# Tuning a nanobody against a Bacteroidota protein-tyrosine-phosphatase

A phenylalanine on one of the target's beta strands is the landmark of this site, an aromatic ring amid aliphatic and acidic side chains. The target is a protein-tyrosine-phosphatase from Bacteroidota, possibly a single domain of it, and the binder is a nanobody. Every structure and every verdict on binding here comes from computation, not experiment.

Target sequence: MKILMVCLGNICRSPLAEGIMQHLSDEQGLNWTVDSAGTGSWHVGEGPDKRSVRAARNHGIDISKQVCRQFKTKDFDRFDHIFVMDKNNLSDVLNMARDDDDAQKVKLLLGDKVVPDPYYDDNQFEPVFELIEGGCKDIIKELKNLTQPSPKERT

Starting nanobody: QVQLQESGGGLVQAGGSLRLSCAASGFSSWFYTMGWYRQAPGKEREFVAWIINALKTKYADSVKGRFTISRDNAKNTVYLQMNSLKPEDTAVYYCARYINLGGRSTYYWGQGTQVTVSS

Backbone model:
């Protein structure tokens, strides 16, 4: 399964989400491919924010080698699911969707809740890590449930 | 197991309104596309409306402007408000949930609710 994590700058939230989901996939033997991107372009080529690197490292996850990139329309072809951090990310990615199949791939990481942008508050990086981790665990649980067909769905 | 329960069908005169409800058992916040199909006697099941992630709705041309789909996220429930009903809208209305898991697509169907529009 191929998963893309998207936020605005691809330096704070989506690098954490990539690192966490990839770690959980590896830990559970799921063999998923996880990547991240940003809806904006001003950090392209940079690494993750060092505060995110630190928060991930405190939990045994290394995101330091990630490189910021911009979300592209071709990403709809490359990934099975695209998880966004907030409603602005959702709107921006949906505006790039070419059809209903593209649009149905896009979801908020936390379902009906958002991941706040920690950029302006050093104290928010650890809470944001935990919030993203909880969302990733819940997503894995649901995807496992959905891999089993039900005979009653056809009638 | 995901189950879908429709309600709100019945008999109504042409020009009238009905509101269908579909409650889903089994919670999903992410892998969620739900909507309505209908099947008249002797015809194939046809698309009516659906909602993709809280922001995008789609309608069949025959119902645009008359039908409105909406979602109550807290109840995992989808509604179909049907206004200006016509005898041609008479059918069994099925709630559906569509899931695409990277090249595998599956529909989950409710048992259906009868809508009868008399002239």
């Amino acid at each position: 399964m191929k998963i893309l994590m998207v936020c605005l700058g691809n330096i704070c939230r989506s690098p954490l989400a990539e690192g966490i989901m990839q770690h959980l996939s590896d830990e559970q033997g799921l063999n998923w491919t996880v990547d991240s991107a940003g809806t904006g372009s001003w950090h392209v080529g940079e690494g993750p924010d060092k505060r995110s690197v630190r928060a991930a490292r405190n939990h045994g996850i290394d995101i330091s080698k990630q490189v910021c990139r911009q979300f592209k329309t071709k990403d709809f072809d490359r990934f099975d699911h695209i998880f966004v951090m907030d409603k602005n990310n959702l709107s921006d990615v949906l505006n790039m969707a070419r059809d209903d199949d593209d649009a149905q791939k896009v979801k908020l990481l936390l379902g009906d809740k958002v991941v706040p942008d920690p950029y302006y508050d050093d104290n928010q990086f650890e809470p944001v890590f935990e919030l993203i981790e909880g969302g990733c665990k819940d997503i894995i649980k649901e995807l496992k449930n959905l891999t089993q067909p039900s005979p009653k769905e056809r009638t | 197991q995901v189950q879908l329960q429709e309600s709100g069908g019945g008999l109504v005169q042409a020009g009238g309104s009905l509101r269908l409800s579909c409650a889903a058992s089994g919670f999903s916040s992410w892998f969620y596309t739900m909507g309505w199909y209908r099947q008249a006697p002797g015809k194939e099941r046809e698309f009516v409306a659906w909602i993709i992630n809280a922001l995008k709705t789609k309608y069949a041309d025959s119902v645009k402007g008359r039908f409105t789909i909406s979602r109550d996220n807290a109840k995992n429930t989808v509604y179909l408000q049907m206004n200006s009903l016509k005898p041609e809208d008479t059918a069994v209305y099925y709630c559906a949930r569509y899931i695409n898991l990277g090249g595998r697509s599956t529909y989950y169907w409710g048992q259906g609710t009868q809508v009868t529009v008399s002239s």

Numbering runs sequentially along each chain, not by an antibody scheme. Each design is built on, and compared with, the best so far, called the parent sequence.

## 1. W30N

Trp30 in the nanobody's CDR1 lies against target Phe83, Lys107, Gly111, Asp138, Ile139 and Glu142, and hydrogen-bonds to the backbone of Leu108 and Leu109. With asparagine there, the design scores level with the parent sequence, which stays.

Asn30 touches only target Gly111. The pose shifts and binder Phe27 meets target Glu142 and Asn145, which may offset the lost ring.

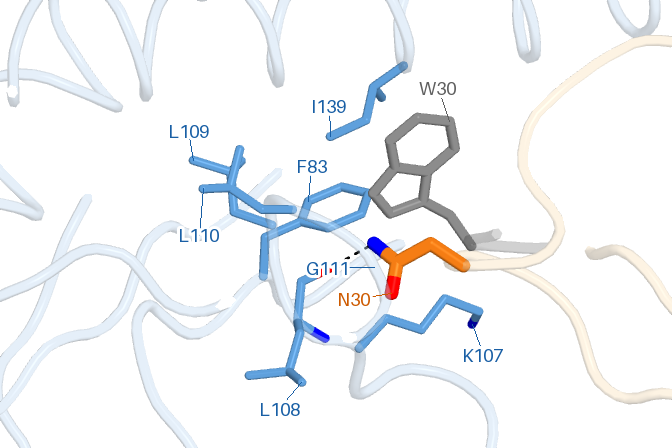
W30N, with the old side chain gray, the new one orange, and target residues including Phe83, Lys107 and Gly111 blue. Dashes in these pictures mark polar contacts in a single prediction; the discussion ignores those that don't recur across predictions.

## 2. W30Q, F31E, K58R, Y107K

Beside Trp30, binder Phe31 touches target His81, Lys107, Glu142, Leu143 and Leu146. Lys58 in CDR2 forms a salt bridge with target Asp100, while Tyr107 in CDR3 has no steady partner. The combination underperforms in silico and is dropped.

No reliable pose emerges, so there are no contacts to read. Putting glutamate near target Glu142 and the leucines is plausibly costly, but no edit can be singled out.

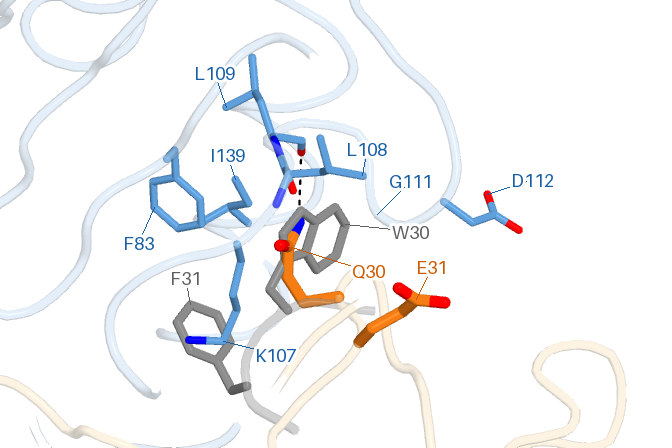
W30Q and F31E, with target residues including Phe83, Lys107 and Ile139.

## 3. I52F

Ile52 in CDR2 rests against target Asp100, Ala103 and Gln104. This design scores far above the parent sequence and replaces it.

Phe52 touches target Asp100 and Gln104, and the nanobody shifts. Binder Tyr32 now hydrogen-bonds to target Glu142 and meets Leu146, and the backbone of binder Phe31 bonds to target Lys107. Binder Trp30 loses target Phe83, Leu108 and Leu109. The gain may owe more to this reseating than to the ring's own contacts.

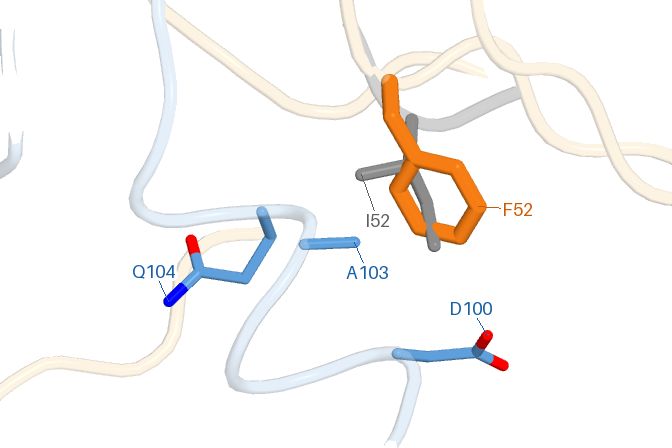
I52F beside target Asp100, Ala103 and Gln104.

## 4. F31M

Phe31 in CDR1 now sits among target His81, Phe83, Ile139, Glu142 and Leu143, with its backbone bonded to Lys107. Methionine outperforms it in silico and is carried forward.

Met31 keeps target Phe83, Ile139, Glu142 and Leu143. Binder Trp30 gains target Ile139, and the backbone bond to target Lys107 now comes from binder Phe52. A flexible, nonpolar chain probably fits this largely hydrophobic patch more easily than a rigid ring.

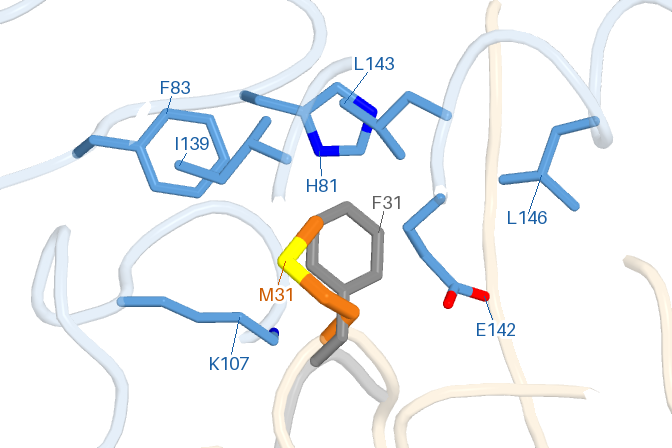
F31M among target residues including Phe83, Ile139 and Leu143.

## 5. R104L

Arg104 in CDR3 makes no lasting contact with the target. The result is essentially a tie, so the parent sequence stands.

Leu104 finds no partner either. Binder Arg97 and Thr106 lose their hold on target Glu153, which suggests that those contacts contribute little.

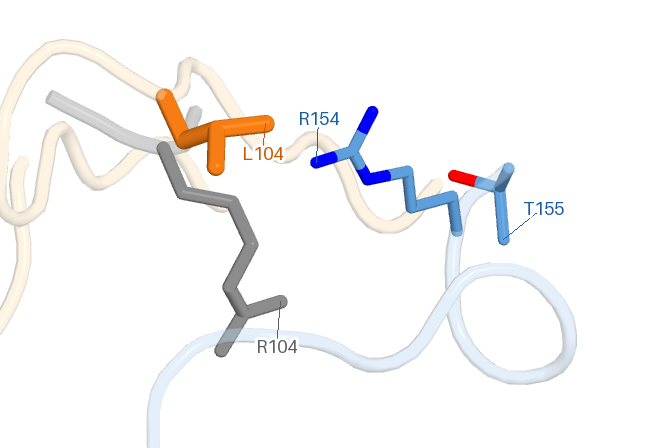
R104L with target Arg154 and Thr155.

## 6. S28L, K56R, I99L, S105E

Ser28 in CDR1 hydrogen-bonds to target Glu142 through both side chain and backbone, and Lys56 in CDR2 leans on target Leu94 and Ala103. In CDR3, Ile99 grazes target His81, Gln104 and Leu146, while binder Ser105 has no steady contact. Together the edits score above the parent sequence, and all are kept.

Leu28 retains the backbone bond and lies against target Glu142. Arg56 touches target Leu94 and bonds to its backbone. Leu99 still only grazes the surface, and Glu105 sits near target Asp101, normally an unfavorable pairing of like charges. Elsewhere, binder Asn100 gains a hydrogen bond to that aspartate, and binder Leu101 reaches target Met1. These gains may outweigh the repulsion, but the credit belongs to the group.

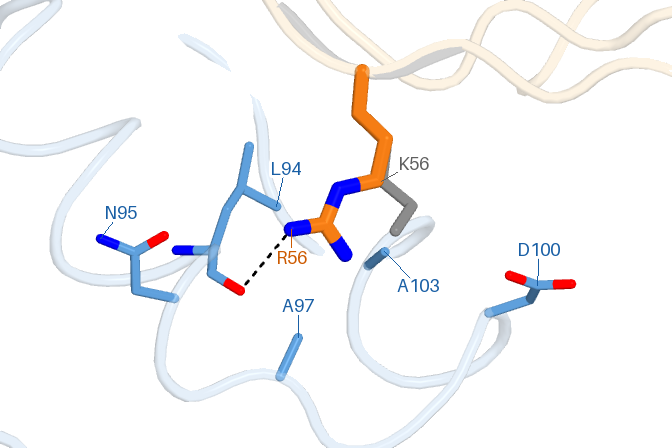
K56R near target Leu94, Asn95 and Ala103.

## 7. F52I

Binder Phe52 contacts target Asp100 and Gln104, and its backbone bonds to Lys107. Restoring isoleucine makes no appreciable difference, and the parent sequence keeps phenylalanine.

Ile52 touches target Ala103 and Gln104 and preserves the backbone bond, while binder Trp50 picks up target Asp100. The ring that mattered so much in design 3 now seems dispensable, perhaps because the intervening edits support the pose.

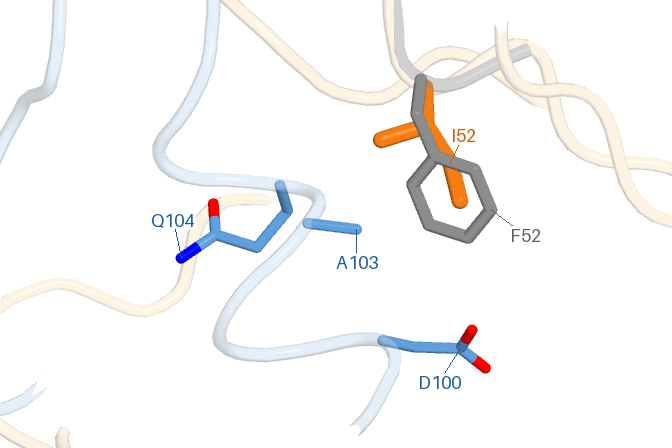
F52I with target Asp100, Ala103 and Gln104.

## 8. M31F

Binder Met31 nestles against target Phe83, Ile139, Glu142 and Leu143. The reversion scores below the parent sequence and is discarded.

Phe31 gains target His81 but loses Ile139. This agrees with design 4: methionine is preferred in both backgrounds, probably for its shape and flexibility.

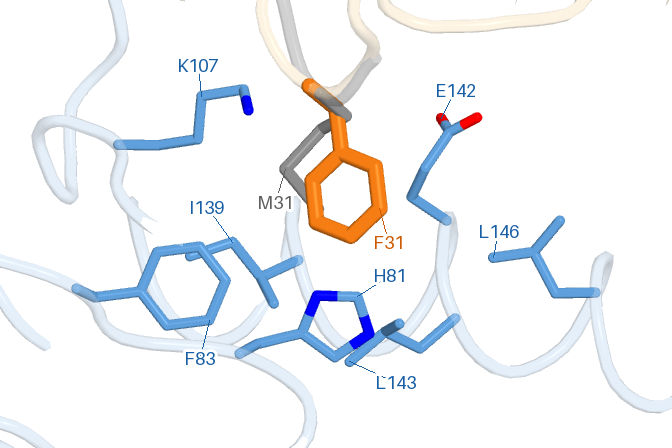
M31F among target residues including His81, Phe83 and Ile139.

## 9. M31F, A54H, R56F, K58H

The same edit at the hydrophobic patch comes with changes in CDR2. There, Ala54 touches target Leu108, Arg56 holds target Leu94, and Lys58 pairs with target Asp100. This design falls far below the parent sequence and is set aside.

His54 reaches target Leu108 and Gly111, but Phe56 and His58 merely brush target Asp100. Phe31 stays in its patch, while binder Trp30 loses target Lys107 and Ile139. Losing the salt bridge and the hold on target Leu94 probably adds to the cost of M31F, though the shares cannot be separated.

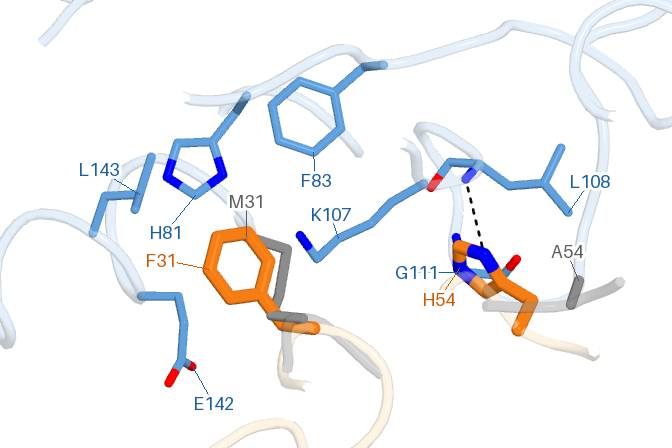
M31F and A54H, with target residues including Phe83, Leu108 and Gly111.

## 10. G102H

Gly102 in CDR3 makes only glancing contact with target Asp80. Histidine scores about the same and is not adopted.

His102 lies against target Asp80 and hydrogen-bonds to it. A new polar bond may only repay the cost of displacing water from both partners.

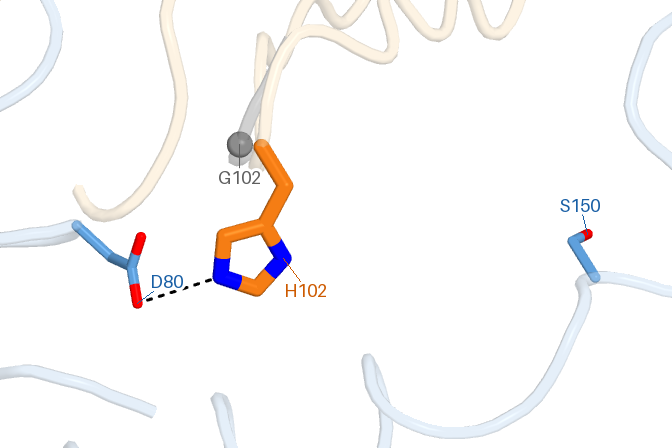
G102H with target Asp80 and Ser150.

## 11. W50Y, A54H, L55S, G102Q

In CDR2, Trp50 has no steady partner, Ala54 touches target Leu108, and Leu55 covers target Leu90, Ser91 and Leu94. Binder Gly102 skims target Asp80. The design underperforms by a wide margin in silico, leaving the parent sequence in place.

Neither Tyr50 nor Ser55 holds the target, His54 meets target Asp112, and Gln102 bonds to target Asp80. Backbone bonds to target Lys107 and Gln104 disappear. Removing leucine from a hydrophobic surface is a likely cause. So is crowding at position 54, since A54H also appears in design 9, but neither edit is tested alone.

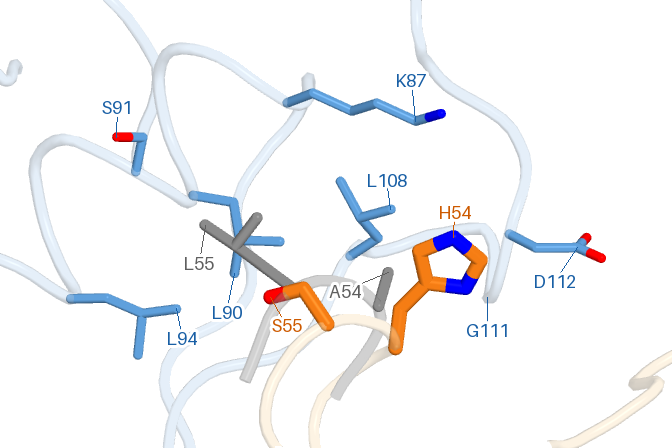
A54H and L55S, with target residues including Leu90, Leu94, Leu108 and Asp112.

## 12. R56L

Binder Arg56 rests on target Leu94 and hydrogen-bonds to its backbone. With leucine, the design is on a par with the parent sequence, which is retained.

Leu56 keeps the contact without the bond, while binder Trp50 gains target Asp100 and binder Phe52 gains target Ala103. Nonpolar contact with target Leu94 may be enough here.

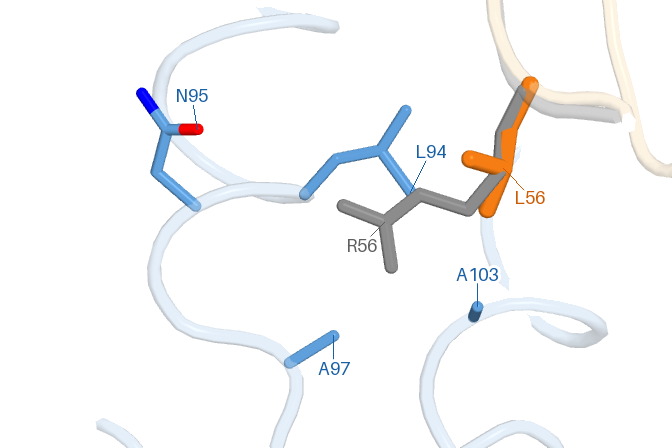
R56L near target Leu94, Asn95, Ala97 and Ala103.

## 13. L28P, S29V, F52I, R56L

In CDR1, Leu28 touches and bonds to target Glu142, and Ser29 has no steady contact. In CDR2, Phe52 meets target Asp100, Gln104 and Lys107, and Arg56 holds target Leu94. The design scores neither clearly above nor below the parent sequence, so nothing is carried forward.

Pro28 still touches target Glu142 but loses the bond, and Val29 stays unengaged. Ile52 keeps target Gln104 and Lys107, and Leu56 keeps target Leu94. New contacts from binder Thr33 and Trp50 to target Gln104 may balance the losses.

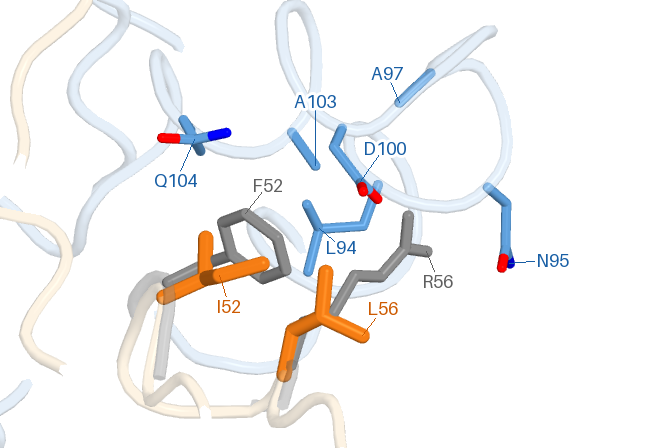
F52I and R56L, with target residues including Leu94, Asp100 and Gln104.

## 14. F52P

Binder Phe52 again starts against target Asp100 and Gln104, its backbone bonded to Lys107. Proline underperforms in silico and is rejected.

Pro52 keeps target Gln104 and Lys107, but binder Asn53 loses its bond to the backbone of target Val106. Since isoleucine is tolerated in this background, proline's constraint on the loop is a likelier cause than the missing aromatic ring.

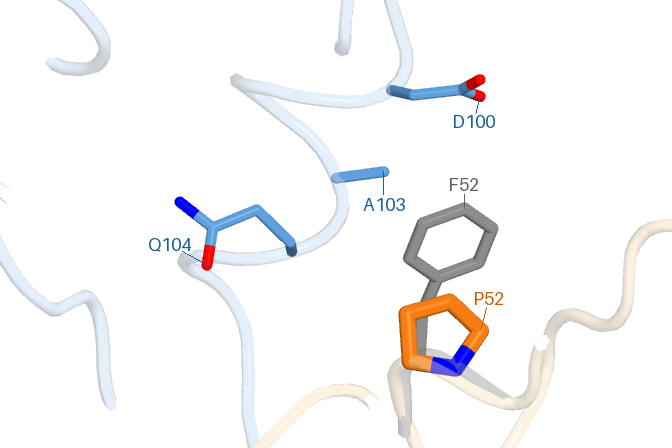
F52P beside target Asp100, Ala103 and Gln104.

## 15. F27S

Phe27 in CDR1 only just reaches target Glu142. The serine design scores below the parent sequence, so phenylalanine stays.

Ser27 gains a hydrogen bond to target Glu142, and binder Arg56 gains target Ala103, so the contacts do not explain the drop. The ring may support CDR1 from within.

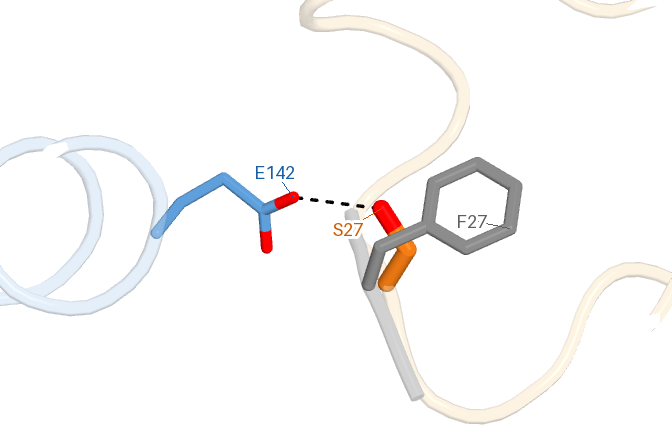
F27S with target Glu142.

## What this target wants from a binder

Design 6 is the overall best, carrying S28L, F31M, I52F, K56R, I99L and S105E. It scores far above the start, with a confidently predicted interface.

Final nanobody: QVQLQESGGGLVQAGGSLRLSCAASGFLSWMYTMGWYRQAPGKEREFVAWIFNALRTKYADSVKGRFTISRDNAKNTVYLQMNSLKPEDTAVYYCARYLNLGGRETYYWGQGTQVTVSS

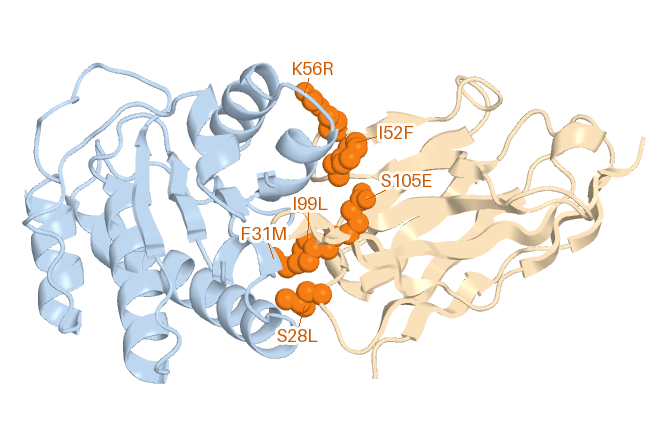
The final complex, with the target pale blue, the binder pale orange, and side chains that differ from the start as orange spheres.

CDR1 and CDR2 carry most of the modelled interface. In CDR1, the predictions favor flexible, hydrophobic Met31 against target Phe83, Ile139 and Leu143, with binder Tyr32 and the Leu28 backbone bonding to target Glu142.

In CDR2, they favor a bulky hydrophobic residue at 52: phenylalanine in the starting background, with isoleucine comparable later. Position 56 accepts arginine or leucine against target Leu94. Small Ala54, hydrophobic Leu55 and positive Lys58, which pairs with target Asp100, look worth keeping, though that evidence comes only from combined edits.

The predictions argue against phenylalanine at 31, proline at 52 and serine at 27. They show no benefit from histidine at 102 or leucine at 104, and they suggest that fitting the nonpolar patches and preserving loop shape matter more than adding another hydrogen bond.